The target is a GlxA family transcriptional regulator from Streptomyces, possibly just one domain of the protein.

Target sequence: RDVARELVVFMARPGGQSQFSARLAPRTARHPVVRRVMDAVGADPAAPHSLESLAVAVGVSARHLSRLFRAETGTTTGQYVESVRLEAAQVLLESGDDPVDTVARASGFGSSETMRRVFQHALGIAPTAYRARFRTTTPHGLA

The starting design is a minibinder of 63 residues: GELSDEEAADIIELIIYIFFQLFRYYAYNTKDPERRKIYKKLARIMYELSRRLRRLRAEAAAQ

The predicted pose of the binder on its target:
Amino acid sequence: RDVARELVVFMARPGGQSQFSARLAPRTARHPVVRRVMDAVGADPAAPHSLESLAVAVGVSARHLSRLFRAETGTTTGQYVESVRLEAAQVLLESGDDPVDTVARASGFGSSETMRRVFQHALGIAPTAYRARFRTTTPHGLA
Amino acid sequence: GELSDEEAADIIELIIYIFFQLFRYYAYNTKDPERRKIYKKLARIMYELSRRLRRLRAEAAAQ
């Protein structure tokens, strides 16, 4: 089976599509303001990234940033921040054993309850169930 | 050549992101527990490299 085709399917799974689109939409040229927002969020997903704080950071009004970011990426800054935080949490759940509350703080969700709601909405499973999928040393079918 | 520093950084970040996702894909799909451990570690490394690159770019833009 073609690895490239399988990778595209993996990245397009529920919860990953908007983040995938946002990261790939500016493929050859990226509006400088949008690039700076994406870099700031990616550098530290846990920082407070309100529309207002991001707009200040890149030197435009919140209204201008909201419209520009949507036009350039097809998503909102809030949706982008959530997708980056979700990815950060997935990495921590996949590669370590930190408590769910610690993961939630480190990834920027603030609380395990908030992270759980986002995981359920985006991926259809709880963070503990997500981690369990990656902890098996000998994977079985449904096991 | 013709690539600006920003365009080159965008390409590098995209490459890091692709390897990050590729290693996550292999970690998810391998049946060998030793390879799974290695792929998880490689994915984590690529993720942290992406964060570091993003931080360097953010700091450069603030100057």

The site is mostly helical. On the target it runs from a nonpolar patch around L7, F10 and M11, past E87, A88, V91 and E94, to Y130 and F134, and it includes a stretch from R35 to A43. Both binder helices lie against it.

All structures and outcomes here are computed, not measured: each effect comes from comparing predicted interfaces. Every step applies its mutations to the running best.

## Step 1: F20L

Problem: Binder F20, in helix 1, packs against target E87 and V91. How does F20L fare against the starting design?

Solution: It is predicted to fare better, and F20L is carried forward. The leucine only grazes those residues, and the binder loses a hydrogen bond from K40 and a salt bridge from R54. The contacts do not explain the gain.

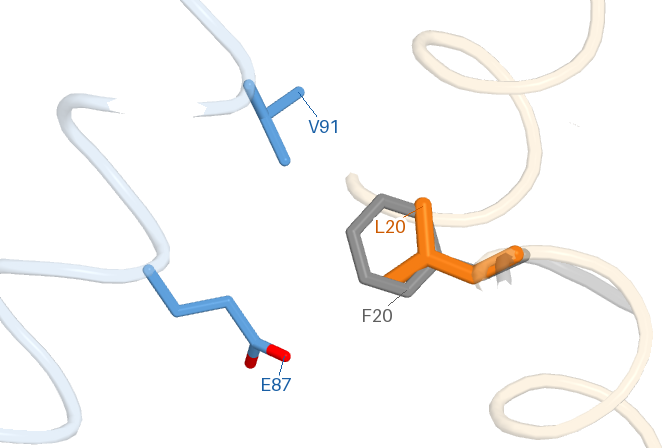
F20L beside target E87 and V91, with the old side chain gray, the new one orange and target residues blue. These views use one predicted model apiece and draw its polar contacts as dashes; some don't hold up in repeat predictions, and the text doesn't count them.

## Step 2: Y47L and R55K

Problem: In binder helix 2, Y47 rests on target A88 and V91, and R55 hydrogen-bonds to the backbone of target A43. Are Y47L and R55K together a help, a hindrance, or neither?

Solution: A large predicted hindrance. No reliable bound arrangement emerges, and this step alone cannot tell us which mutation is responsible.

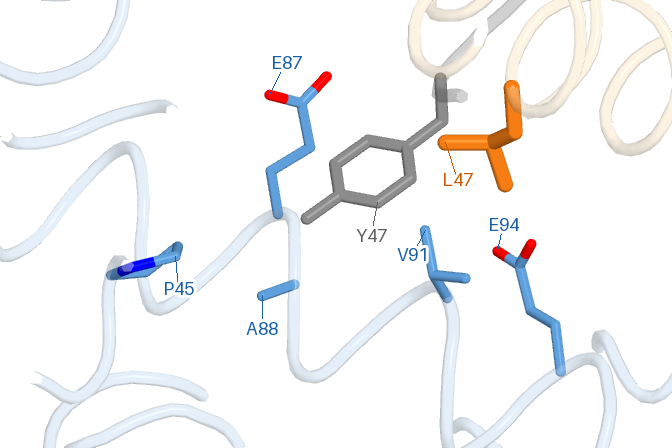
Y47L among target P45, E87, A88, V91 and E94.

## Step 3: Y25F and Y47D

Problem: Binder Y25, in helix 1, lies on target E6, L7 and F10, while binder Y47 covers target A88 and V91. Does pairing Y25F with Y47D help, hurt, or change nothing?

Solution: It hurts badly in the prediction, leaving the binder's placement uncertain. A charge against nonpolar A88 and V91 is plausibly costly, but neither mutation is tested alone.

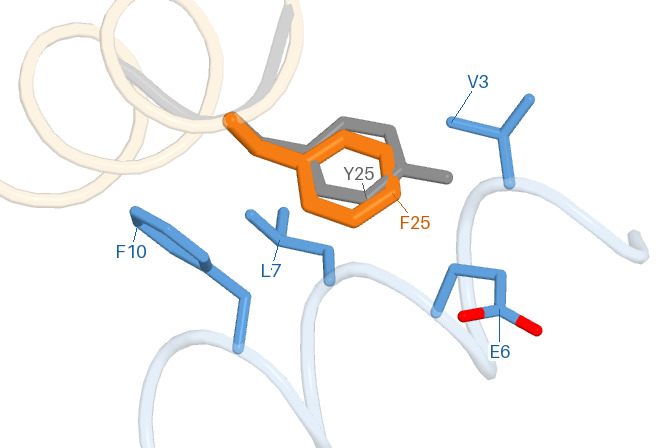
Y25F laid onto the earlier design's pose, near target V3, E6, L7 and F10.

## Step 4: Y47L

Problem: Binder Y47 has its ring on target A88 and V91. Could Y47L alone give a tighter hold?

Solution: No, the predicted hold is far looser, again without a trustworthy pose. This mutation is enough to account for step 2. Leucine is nonpolar too, so the patch probably needs the reach and flat face of a ring.

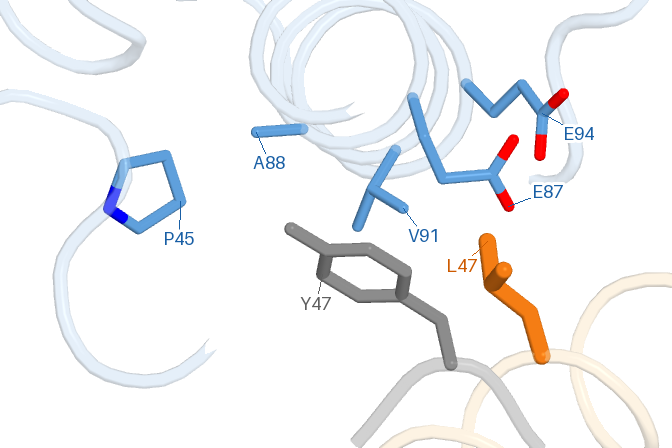
Y47L with target A88, V91 and neighbouring residues.

## Step 5: R36L

Problem: Binder R36, in helix 2, hydrogen-bonds to the backbone of target R135. How does R36L compare with the running best?

Solution: It is predicted to fare worse. Leucine packs against target T136 but has no side-chain hydrogen-bond donor, and the salt bridge from binder E6 to target R35 also disappears. Exposed backbone here may suit a polar partner better.

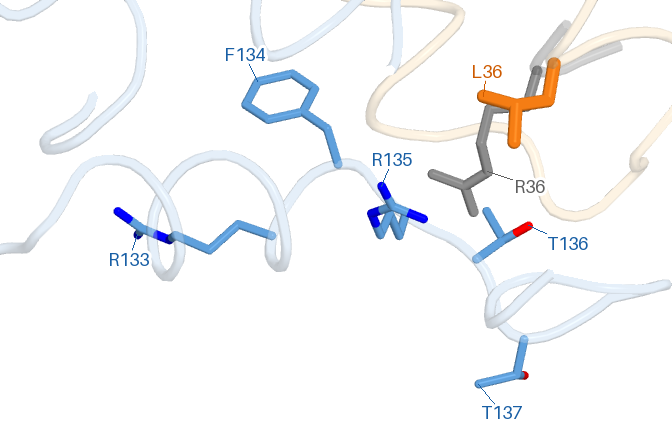
R36L beside target R133 through T137.

## Step 6: Y25K

Problem: Binder Y25 packs against target E6, L7 and F10. What is your verdict on Y25K?

Solution: A serious hindrance, as modelled. The lysine finds no lasting partner. Although new contacts appear elsewhere, binder Q21 leaves target M11 and binder R24 leaves target F10. The likely trouble is that lysine gives up the ring's packing with nothing to replace it.

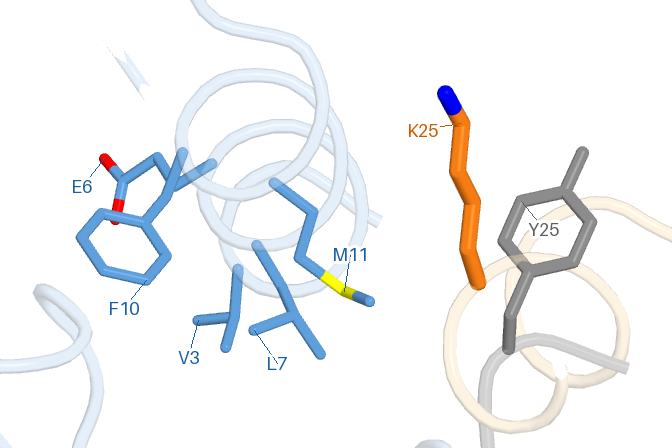
Y25K near target V3, E6, L7, F10 and M11.

## Step 7: R55E

Problem: Binder R55 donates a hydrogen bond to the backbone of target A43. How would you rate R55E?

Solution: It is predicted to hurt. Glutamate hardly reaches A43, and amid other rearrangements binder Q21 loses its hydrogen bond to target E87. A carboxylate cannot donate to a backbone carbonyl, which probably contributes to the loss.

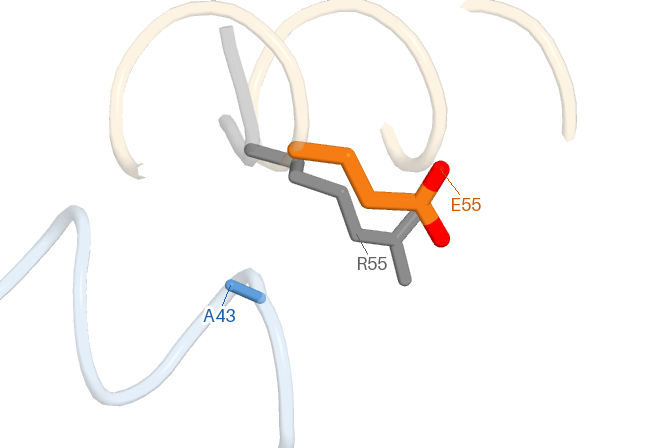
R55E beside target A43.

## Step 8: Y47F

Problem: Binder Y47 sits against target A88 and V91. Could Y47F, which removes its hydroxyl, tighten the hold?

Solution: Yes, the predicted hold is tighter, and Y47F joins F20L in the running best. Phenylalanine keeps the same packing. Binder R54 regains its salt bridge to target D39, though binder R51 and R54 lose hydrogen bonds to the target backbone. Together with the leucine result, this suggests that the nonpolar patch suits a ring without a polar tip.

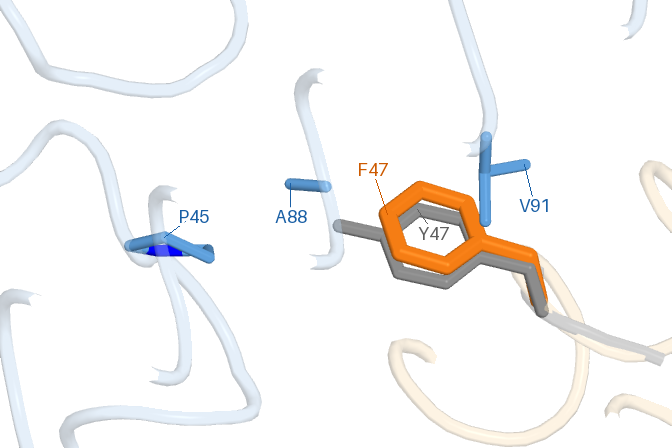
Y47F against target P45, A88 and V91.

## Step 9: E7R

Problem: Binder E7, in helix 1, has no consistent contact with the target. How does the charge reversal E7R fare?

Solution: About equally in the prediction, so it is not kept. Arginine finds no stable partner either, which is presumably why the charge matters so little.

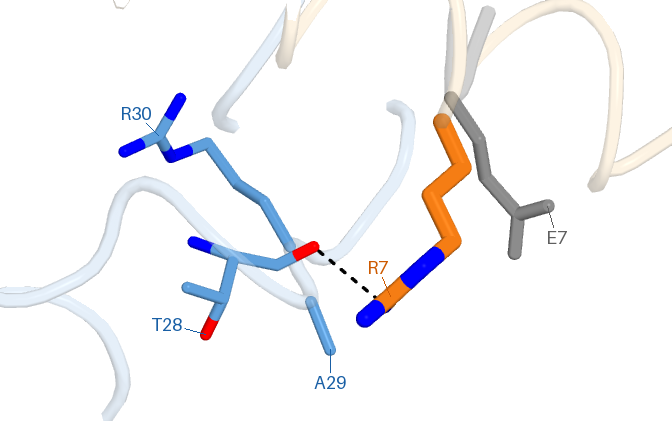
E7R near target T28, A29 and R30.

## Step 10: R24Y and R57A

Problem: Binder R24, in helix 1, packs on target F10, forms salt bridges with E87 and E94, and hydrogen-bonds to Y130, despite the like charge of target R13 nearby. Binder R57, in helix 2, lies against target R35 and pairs with D39. Are R24Y and R57A a help, a hindrance, or neither?

Solution: A large computed hindrance, with no dependable pose. Both helices lose charge pairing at once, so the cost cannot be divided between the mutations.

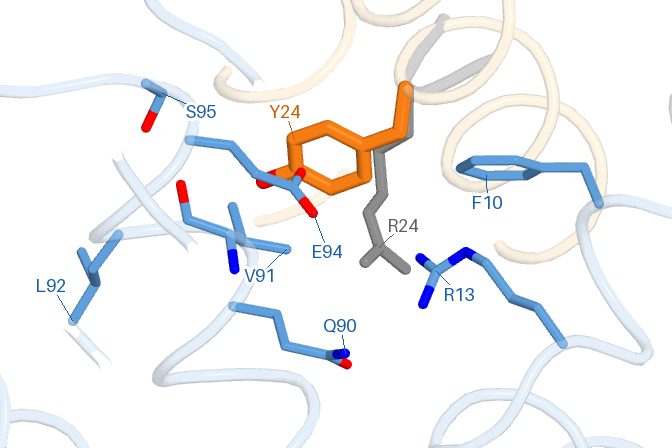
R24Y laid onto the earlier design's pose, among target F10, R13, Q90, V91 and E94.

## Step 11: E7D

Problem: Binder E7 still has no regular partner on the target. Does the shorter acid of E7D help, hurt, or leave things level?

Solution: It is predicted to be neutral, and E7 stays. Aspartate does form a salt bridge with target R35, but an exposed ion pair competes with water and may add little.

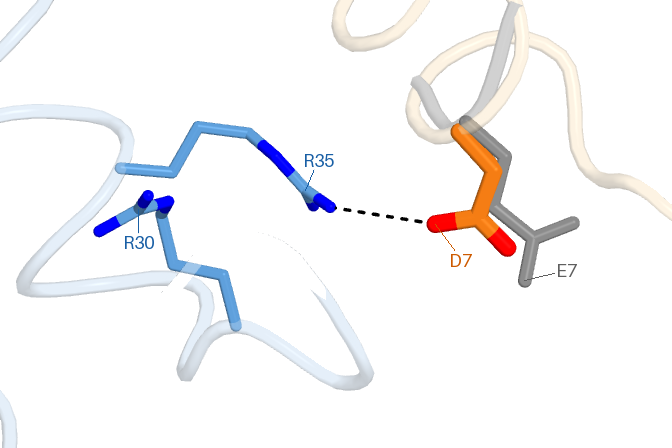
E7D near target R30 and R35.

## Step 12: Y25K

Problem: In the running best, which now carries F47, binder Y25 packs on target E6, L7 and F10 and hydrogen-bonds to that E6. Could Y25K give a tighter hold in this setting?

Solution: No, a far looser one is predicted, and the binder has no convincing placement. The agreement with step 6 suggests that lysine itself suits this spot poorly.

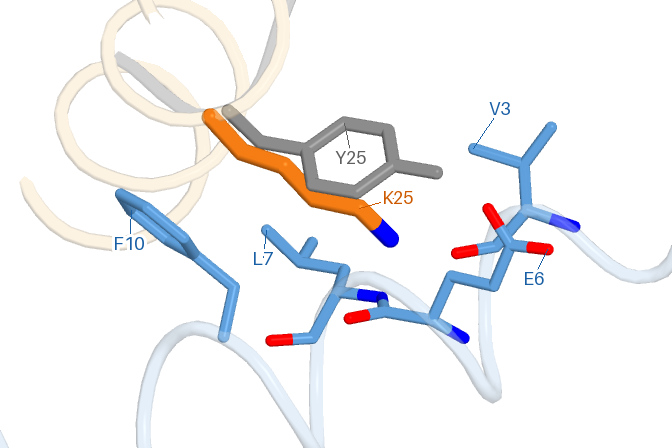
Y25K laid onto the earlier design's pose, near target V3, E6, L7 and F10.

## Step 13: R24I

Problem: Binder R24 lies on target F10 and bonds with E87, E94 and Y130. How does R24I compare with the running best?

Solution: It is predicted to fare far worse. Isoleucine merely brushes target Q90, E94, Y130 and F134, and new contacts around target T28 and R30 do not compensate. This acidic spot seems to need a long, positive side chain, which would also fit the R24Y result.

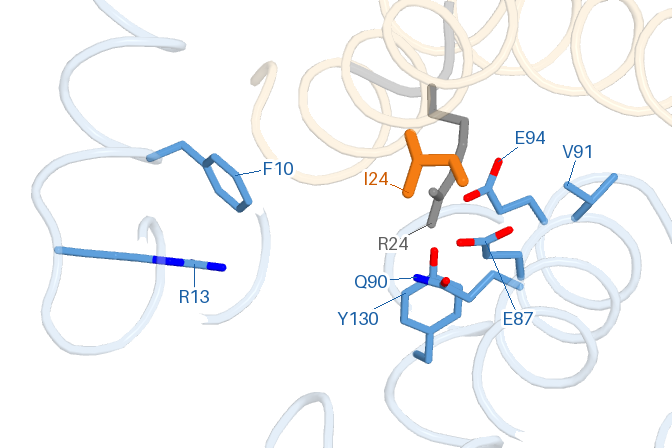
R24I among target F10, E87, Q90, E94 and Y130.

## Step 14: R51F

Problem: Binder R51, in helix 2, only skims target G42, A43, D44 and P45. What is your verdict on R51F?

Solution: A predicted hindrance. The ring packs on target P45, but neighbouring binder R54 loses its packing and salt bridge with target D39. The added packing may be worth less than what it disturbs.

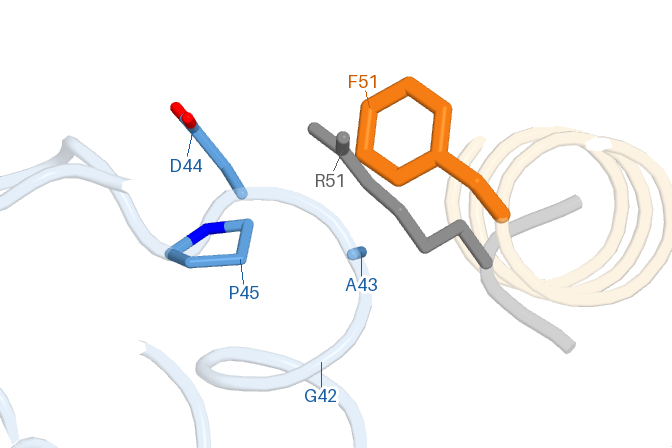
R51F beside target G42, A43, D44 and P45.

## Step 15: Y28W and R36K

Problem: Binder Y28, in helix 1, packs against target F10 and F134, while binder R36 now lies only lightly against target F134 and T136. How would you rate Y28W with R36K?

Solution: The pair is predicted to help, and both mutations are carried forward. W28 spreads over target F10, E94, Y130, R133 and F134 and hydrogen-bonds to E94. K36 packs on target F134 and bonds to its backbone, and binder A27 now meets F134 too. Fuller coverage of this aromatic cluster is a plausible reason, though neither mutation can be credited alone.

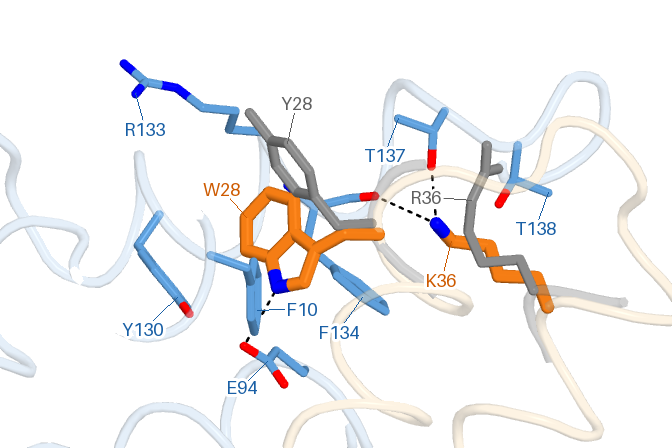
Y28W and R36K around target F10, E94, Y130, R133 and F134.

## Step 16: Y25E and F47Y

Problem: Binder Y25 rests on target E6 and F10, and binder F47 on target A88 and V91. Could Y25E with F47Y strengthen the hold?

Solution: No, the predicted hold is looser. The binder shifts and loses packing on target L7, M11 and R35. Binder E25 scarcely meets target R13, while Y47 packs on target E87, A88 and V91. Step 8 casts suspicion on the restored hydroxyl, but this pair cannot settle the matter.

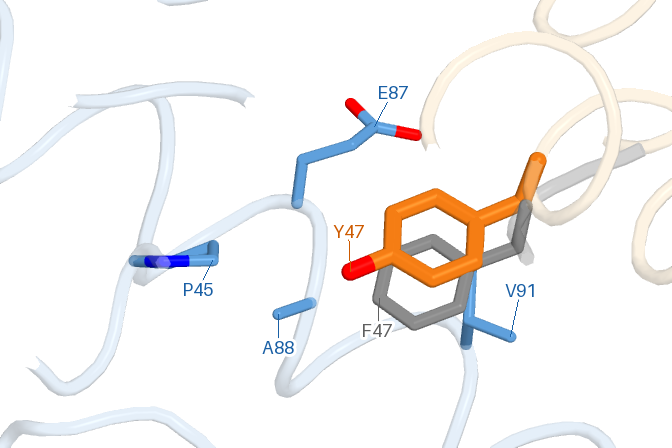
F47Y beside target P45, E87, A88 and V91.

## Step 17: Y25E

Problem: Binder Y25 covers target E6 and F10. How does Y25E fare with F47 left in place?

Solution: It is predicted to fare about equally, and is not kept. The binder shifts again, and E25 forms a salt bridge with target R13. That pairing may offset the lost ring packing, as lysine could not. The result also points to F47Y as the cost in step 16.

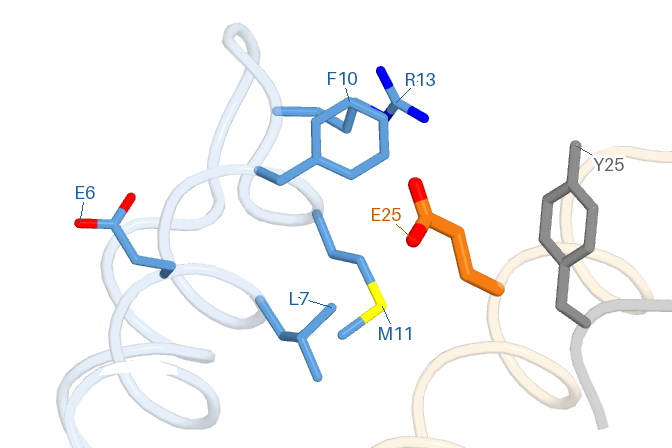
Y25E near target E6, L7, F10, M11 and R13.

## Step 18: E6V

Problem: Binder E6, in helix 1, packs against target R35 and forms a salt bridge with it. Is E6V a help, a hindrance, or neither?

Solution: A large predicted hindrance. Valine keeps the packing but loses the charge pairing. Binder R54 gains hydrogen bonds yet loses its salt bridge to target D39, and binder R57 no longer packs on target R35. Unlike the acid at position 7, this one may hold a wider network together.

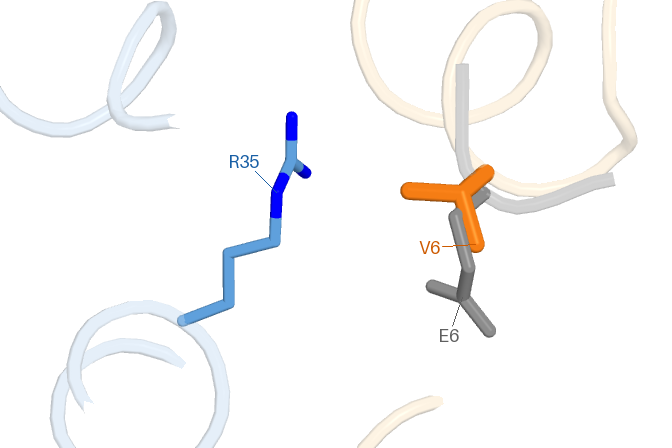
E6V beside target R35.

## What this target wants

The best design overall comes from step 15 and carries F20L, Y28W, R36K and Y47F. It is predicted to bind far better than the start, with a confidently modelled interface.

Final sequence: GELSDEEAADIIELIIYIFLQLFRYYAWNTKDPERKKIYKKLARIMFELSRRLRRLRAEAAAQ

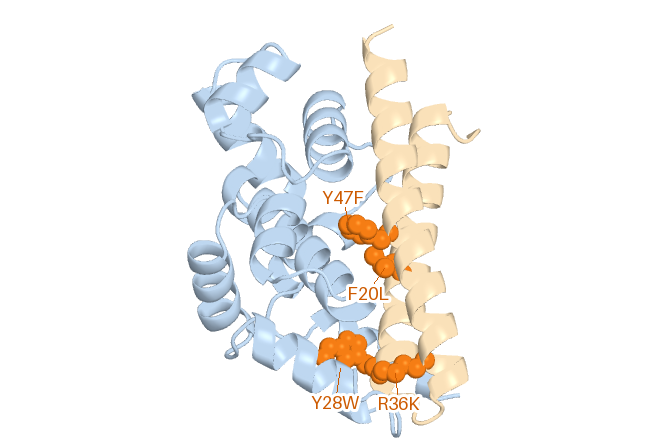
The final complex, with the target pale blue, the binder pale orange and side chains that differ from the start as orange spheres.

The predictions favor a ring at binder position 47 over target A88 and V91, with phenylalanine ahead of tyrosine. They favor W28 and K36, tested only together, around target F134, and leucine over phenylalanine at binder position 20, for reasons that remain unclear.

Among the charges, they favor binder R24 facing target E94 and Y130, binder E6 paired with target R35, and binder R55 reaching the backbone of target A43. Binder R54 and R57 pair with target D39, though neither is tested alone. Binder position 25 accepts tyrosine or, with a shifted pose, glutamate, and position 7 tolerates either charge.

On the binder, the predictions argue most strongly against leucine at 47, lysine at 25, isoleucine at 24 and valine at 6. They also disfavor leucine at 36, phenylalanine at 51 and glutamate at 55.